Interviewer: The target is a MerR family transcriptional regulator from Actinomycetota.

Target sequence: MKVTKGKRENPGMNPEGVNPEGTRKGFRKPKDEPLYVISVAARLADVHPQTLRIYERKGLLNPARVRNRRRYSEADIEQCRLIQELTQDMGINLAGVKMILDLQRSLEAMRRRVRALEEELEETRREMEERVRQVRESFRNDIVPVPRGELMLPRQANPFRSQTGFGVSPFPYPGNSPRSRS

Starting minibinder: SAFKKLLGRLLATAAESGNKKAAEIVQEYMTRLSEVESSSSLSKAEKRRKKREIAQDAIRLLAEAEEEERRR

Predicted structure:
Amino acid sequence: MKVTKGKRENPGMNPEGVNPEGTRKGFRKPKDEPLYVISVAARLADVHPQTLRIYERKGLLNPARVRNRRRYSEADIEQCRLIQELTQDMGINLAGVKMILDLQRSLEAMRRRVRALEEELEETRREMEERVRQVRESFRNDIVPVPRGELMLPRQANPFRSQTGFGVSPFPYPGNSPRSRS
Amino acid sequence: SAFKKLLGRLLATAAESGNKKAAEIVQEYMTRLSEVESSSSLSKAEKRRKKREIAQDAIRLLAEAEEEERRR
């Protein structure tokens, strides 16, 4: 039981994601949101700022421009750390790193296309199931094995003769027509 | 490591895109990298060289598998 004075969050904020899924995007900024200027991004990635410029020039990073200034996202910082690992720990040159990153992008684009097609297929299946249901219901309505009395409408339970009907005109019409009301 | 995270994302991405060949390649190469990393008989320079060779082979095979999938 510790009283920690490090939690000075506003009362309206959930200080830690008590989101059990842990990845609800609504509680945290997207990883691709451009947040950091180059000096902060360089510190977070543990590189010199010029390294970030070199990676951009080589096509390994593509930071956003916000008000005409480079802004790096958390995803950009993670990509920078990956580039550092591939070059320093595995000895891959920057051309090989670019091939790896381009392959990653190509696979991610294909994944997004497959997901979009799967969503479209699922929507089409739902629409077809709804059409089949509607067709079956129109056949049920055309088949008269279901008596109307089964529906227990209040009108059945209280069958008034239609009423009023005869407004009291000075001509009492004989009711040959049902209601002969106007 | 950042590279292991990348390989995990590539594995999930390949599996979700239906590219089973690419997923098998990534899985095999993750296993090979782990074996090199855990070896006690390889020097630091030998580990670095083998990891580079493993990555270069994986990149080539994944590029071939991706191109085959695009043709279908």

All structures and outcomes here are computed predictions, with nothing measured in a lab.

What happens when the binder has lysine in place of Ser1, alanine in place of Arg9 and methionine in place of Ala55?

Designer: Predicted binding is greatly reduced, so the starting design remains the reference, our best so far. There, Ser1 hydrogen-bonds to target Glu85, Arg9 grazes target Gln104, and Ala55 lies near target Met90 and Ile92. Methionine might crowd that spot, but the mutant cannot be placed reliably enough to tell.

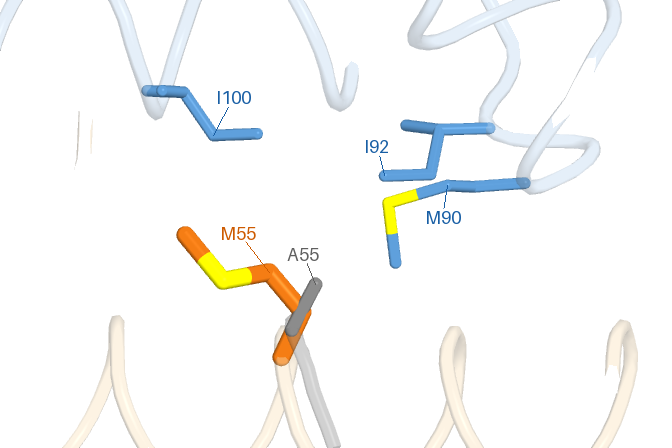
Methionine in place of Ala55 near target Met90, Ile92 and Ile100, with the old side chain gray, the new orange and target residues blue. Dashes in these pictures mark polar contacts in a single prediction; some don't hold up in repeat predictions, and the text doesn't count them.

Interviewer: What about valine in place of Ile59 and leucine in place of Ala63, in helix 3?

Designer: The modelled interface improves, and this becomes the reference. Ile59 lay against target Met99 and Ile100, whereas valine only brushes target Ile92 and Gly96. Position 63, formerly just skimming target Leu103, now covers Met99. The pair may distribute hydrophobic bulk better.

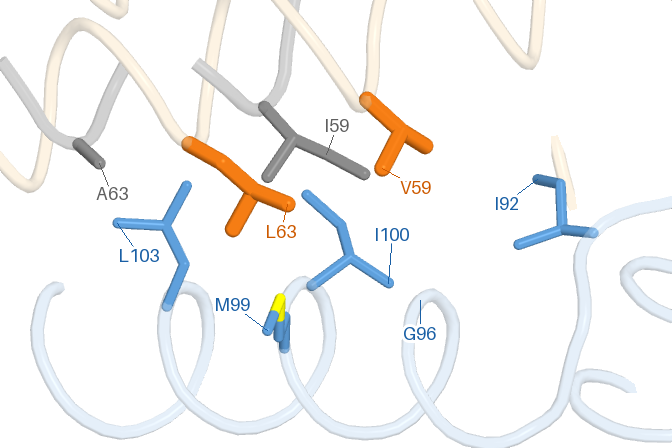
Valine in place of Ile59 and leucine in place of Ala63, with target Ile92, Gly96, Met99, Ile100 and Leu103.

Interviewer: And threonine in place of Phe3, in helix 1?

Designer: That is computed to be strongly unfavorable. The ring rests on target Leu86 and Met90, and without it no dependable complex emerges. Small, polar threonine probably cannot cover this greasy patch.

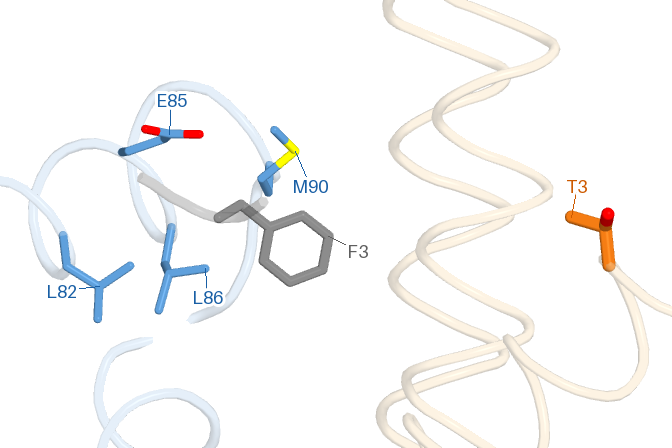
Threonine in place of Phe3, overlaid on the reference pose, with target Leu82, Glu85, Leu86 and Met90.

Interviewer: Aspartate in place of Glu16, with valine in place of Ser17?

Designer: This is a better predicted binder, and both replacements carry forward. Aspartate keeps the salt bridge to target Arg111. Valine retains serine's contact with target Met110 and also reaches Arg111, plausibly burying more nonpolar surface.

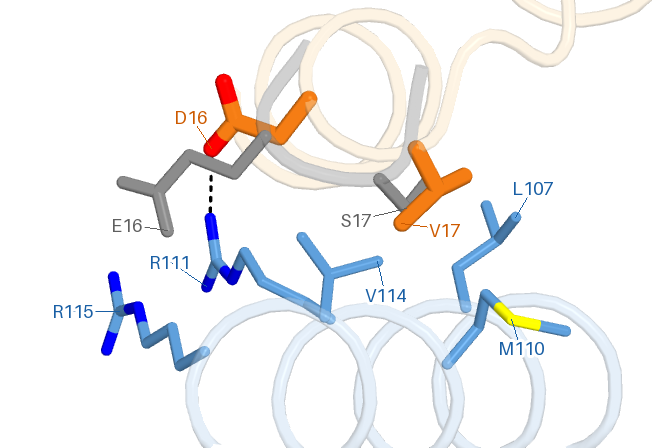
Valine in place of Ser17 and aspartate in place of Glu16, near target Met110, Arg111 and Arg115.

Interviewer: How about proline in place of Phe3, alanine in place of Leu6 and valine in place of Ala14?

Designer: The mutant is far less likely to bind, by the model. Its placement is uncertain, but in the reference Phe3 and Leu6 together cover target Leu86, Met90 and Ile100, while Ala14 hardly meets target Leu107. Losing two large hydrophobic side chains is a likely cause.

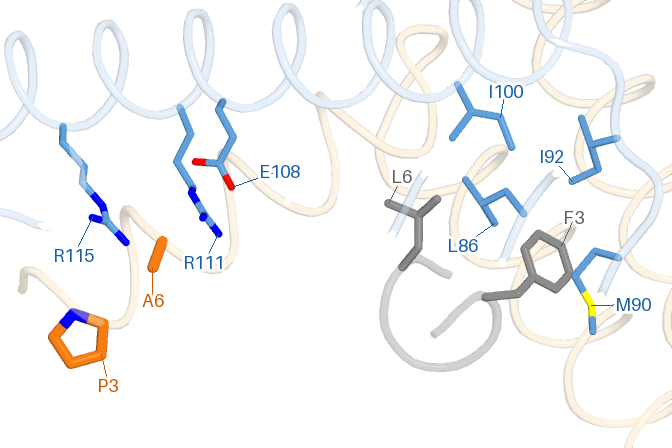
Proline in place of Phe3 and alanine in place of Leu6, overlaid on the reference pose, with target residues including Leu86, Met90 and Ile100.

Interviewer: Alanine in place of Leu10, glycine in place of Ala12 and arginine in place of Ala14?

Designer: The modelled interface deteriorates sharply, leaving no trustworthy arrangement. Leu10 sat against target Ile100 and Gln104, while the alanines only skimmed target Arg111 and Leu107. Lost packing, a helix loosened by glycine, or arginine's bulk could each contribute.

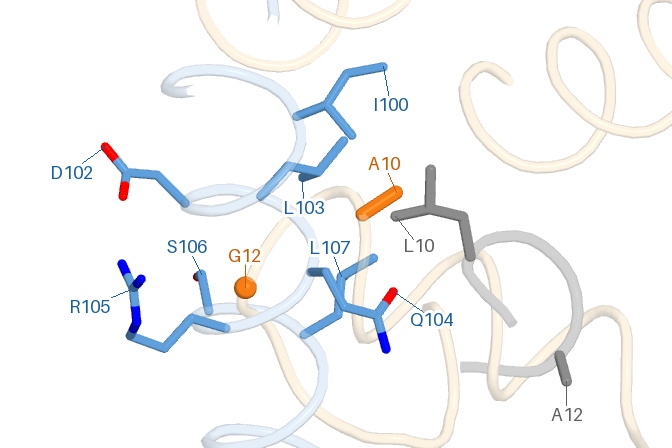
Alanine in place of Leu10 and glycine in place of Ala12, overlaid on the reference pose, with target residues including Ile100, Gln104 and Leu107.

Interviewer: What do aspartate in place of Gln56 and phenylalanine in place of Leu62 do?

Designer: They give a much poorer predicted binder, with no clear docking position. Gln56 hydrogen-bonded to the backbone of target Gly91, and Leu62 leaned on target Leu103. Aspartate lacks glutamine's donor group, and the ring may fit badly, but their effects cannot be separated.

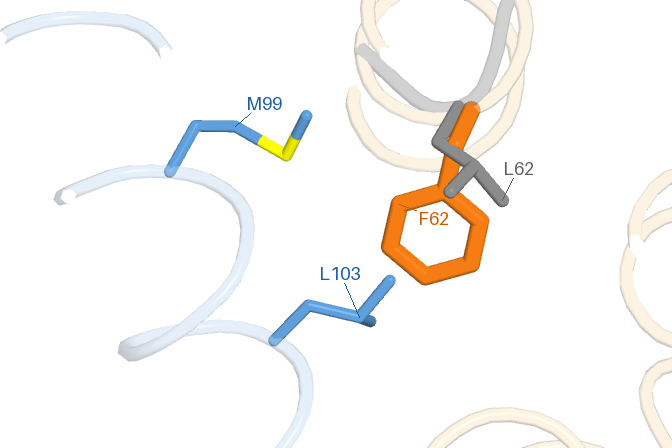
Phenylalanine in place of Leu62, overlaid on the reference pose, with target Met99 and Leu103.

Interviewer: Isoleucine in place of Ala2 and aspartate in place of Thr13?

Designer: Predicted binding is reduced. Isoleucine adds contact with target Arg81. Aspartate forms a salt bridge with target Arg111 but loses threonine's packing and hydrogen bond with target Glu108. A negative charge near that glutamate may cost more than the bridge returns.

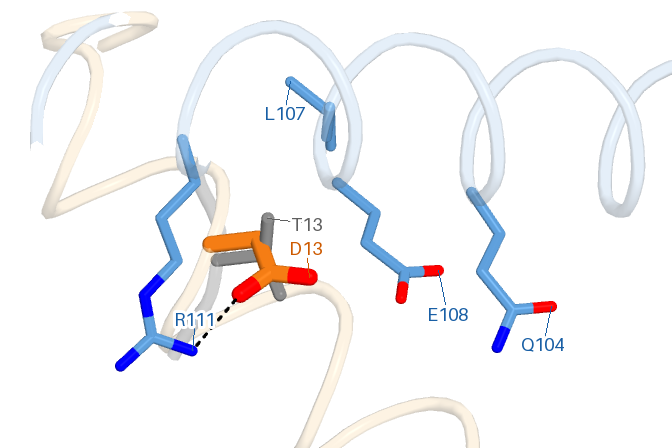
Aspartate in place of Thr13, with target Gln104, Leu107, Glu108 and Arg111.

Interviewer: And leucine in place of Ala2, methionine in place of Leu10 and aspartate in place of Glu66?

Designer: Together they are computed to be favorable, making a new reference. Leu2 reaches target Arg81 while keeping the backbone hydrogen bond to target Glu85. Flexible Met10 retains target Ile100 and Gln104 and adds Leu103, which Asp66 touches as glutamate did. Broader packing along helix 1 may explain the gain.

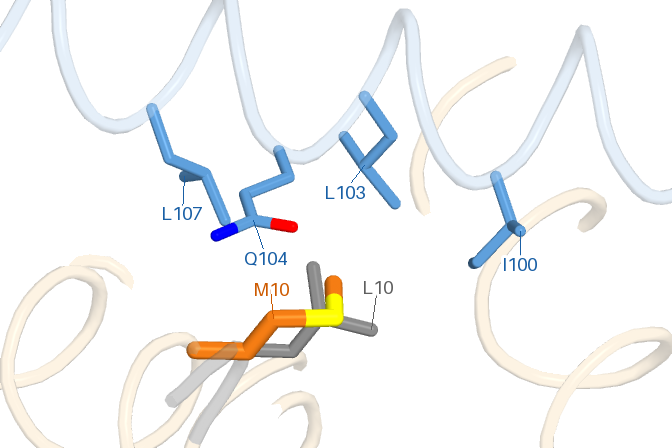
Methionine in place of Leu10, with target Ile100, Leu103, Gln104 and Leu107.

Interviewer: What about phenylalanine in place of Leu6?

Designer: Predicted binding is improved, and the replacement is kept. Leucine touched target Leu82 and Gln104. The ring holds both and adds target Ile100 and Leu101, apparently filling a hydrophobic hollow more completely. Binder Thr13 also gains a hydrogen bond to Gln104.

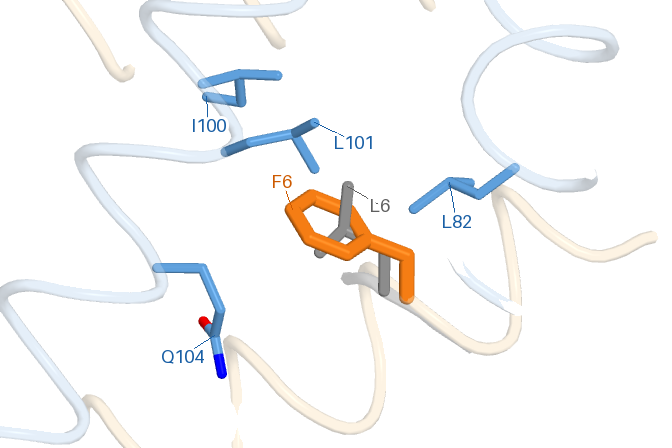
Phenylalanine in place of Leu6, with target Leu82, Ile100, Leu101 and Gln104.

Interviewer: Threonine in place of Phe3, glutamate in place of Asp16 and tyrosine in place of Asp66?

Designer: By the model, this mutant is much less likely to bind. Thr3 gains a hydrogen bond to target Glu85 but abandons target Leu86. Glu16 forms a salt bridge only with target Arg115, where aspartate also paired with Arg111. Tyr66 adds target Ser106 to its Leu103 contact. Given threonine's earlier result alone, losing Phe3 is the leading suspect.

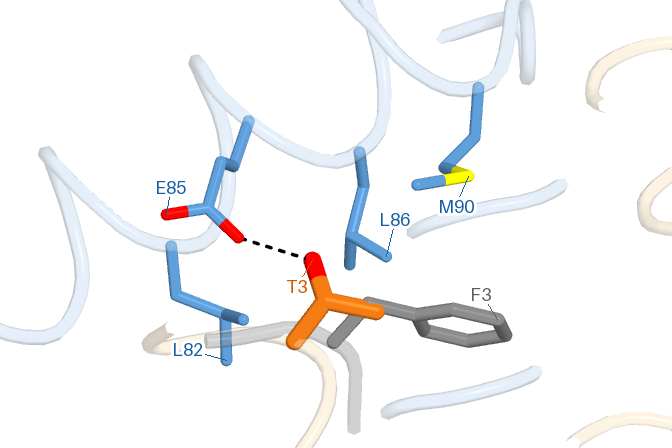
Threonine in place of Phe3, with target Leu82, Glu85, Leu86 and Met90.

Interviewer: Alanine in place of Thr13, with tyrosine in place of Asp66?

Designer: That is a poorer predicted binder. Alanine keeps target Leu107 but gives up target Glu108, Arg111 and the hydrogen bond to Gln104, which suggests it is too small. Tyrosine still touches target Leu103, though it may share the blame.

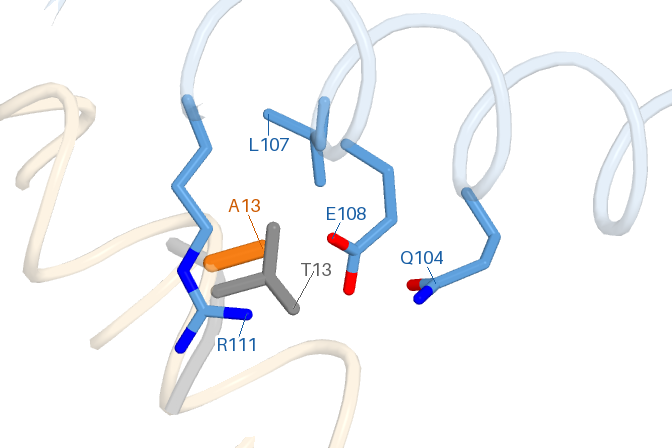
Alanine in place of Thr13, with target Gln104, Leu107, Glu108 and Arg111.

Interviewer: And leucine in place of Phe6, again with tyrosine in place of Asp66?

Designer: The modelled interface deteriorates greatly. Position 6 loses target Ile100 and Leu101, undoing the earlier gain. Tyrosine hydrogen-bonds to target Ser106 without compensating, and may carry a cost the contacts don't reveal.

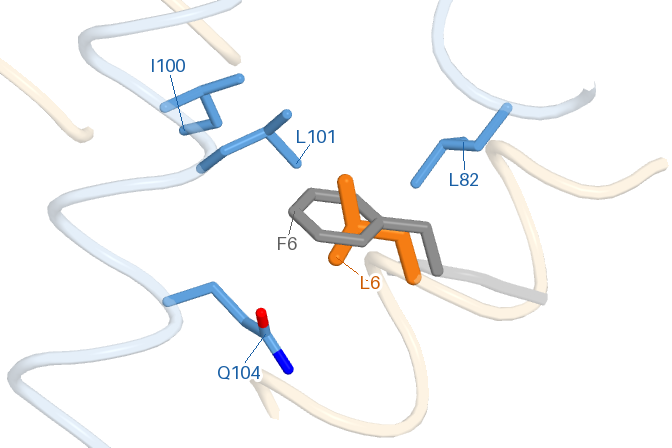
Leucine in place of Phe6, with target Leu82, Ile100, Leu101 and Gln104.

Interviewer: Glutamate in place of Asp16 and arginine in place of Lys50?

Designer: Predicted binding is essentially unchanged, so the reference stays. Glutamate loses the salt bridge to target Arg111 but still lies against it and pairs with target Arg115. Neither residue at position 50 makes lasting contact with the target.

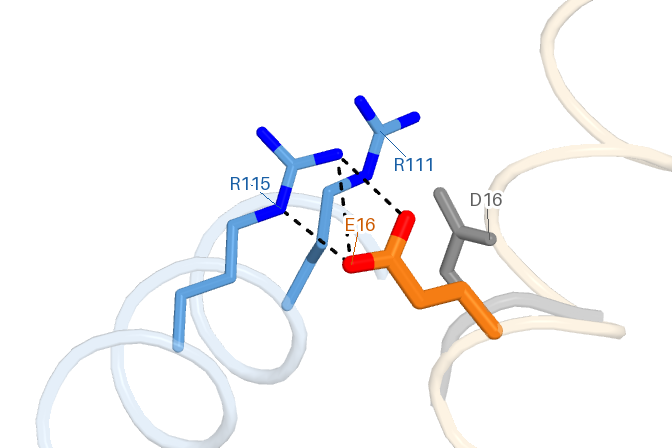
Glutamate in place of Asp16, with target Arg111 and Arg115.

Interviewer: How about threonine in place of Ser1 and lysine in place of Ala12?

Designer: The pair is computed to be about neutral and is not kept. Threonine loses serine's hydrogen bond to target Glu85, suggesting that bond matters little. Lysine, like alanine, only grazes target Arg111.

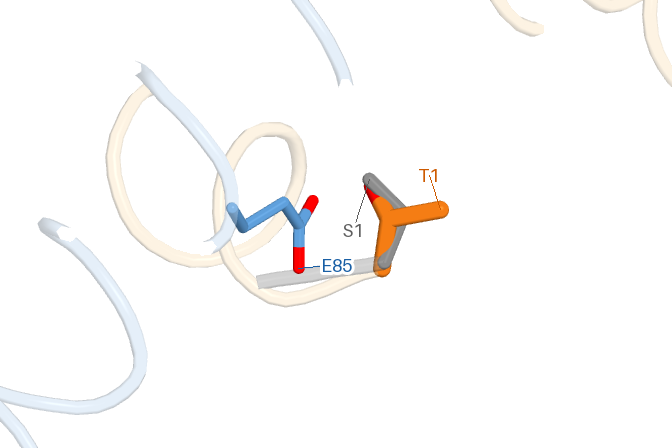
Threonine in place of Ser1, with target Glu85.

Interviewer: Glutamate in place of Asp16, with phenylalanine in place of Leu33?

Designer: This mutant is about as likely to bind as the reference, by the model, and is set aside. Phe33 reaches from helix 2 to target Met90, where leucine had no regular contact. Glu16 pairs with target Arg115, but loses the Arg111 bridge and approaches the target's negatively charged Glu118. Small gains and losses may cancel.

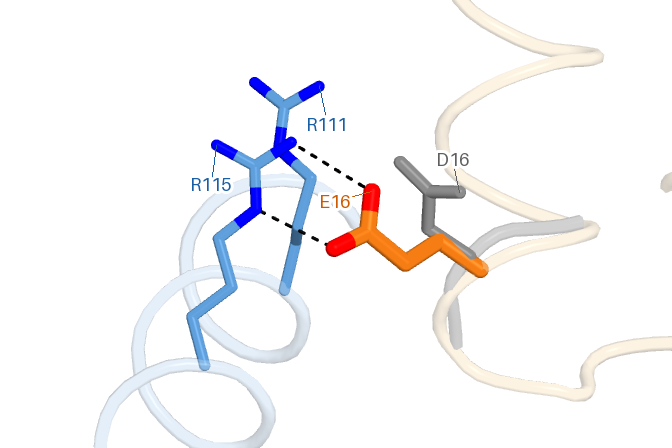
Glutamate in place of Asp16, beside target Arg111 and Arg115.

Interviewer: Which design comes out best overall?

Designer: The one carrying Leu2, Phe6, Met10, Asp16, Val17, Val59, Leu63 and Asp66. It is a far better predicted binder than the starting design, and its interface is modelled with confidence.

Its sequence: SLFKKFLGRMLATAADVGNKKAAEIVQEYMTRLSEVESSSSLSKAEKRRKKREIAQDAVRLLLEADEEERRR

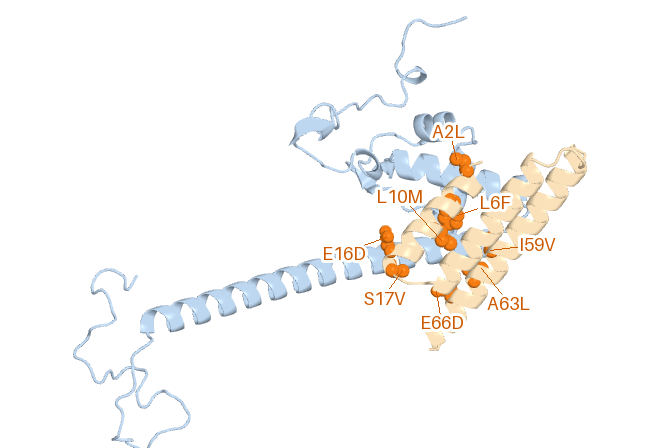
The final complex, with the target pale blue, the binder pale orange and side chains that differ from the start as orange spheres.

Interviewer: So what does this target want from a binder?

Designer: The predictions favor large hydrophobic side chains along helix 1. The clearest cases, each tested alone, are Phe3 on target Leu86 and Met90, and Phe6 among target Leu82, Ile100 and Leu101. Leu2, Met10 and Val17 extend that face, while Val59 and Leu63 in helix 3 cover target Ile92, Met99 and Ile100, though these five were favored only in combinations.

Among polar positions, the predictions favor threonine at 13, near target Gln104 and Glu108, and accept either acid at 16, facing target Arg111 and Arg115. They argue against shrinking positions 3 and 6. Less certainly, since other replacements came along, they also disfavor alanine at 10, alanine or aspartate at 13, and tyrosine at 66. In these models, an added hydrogen bond does not make up for lost hydrophobic packing.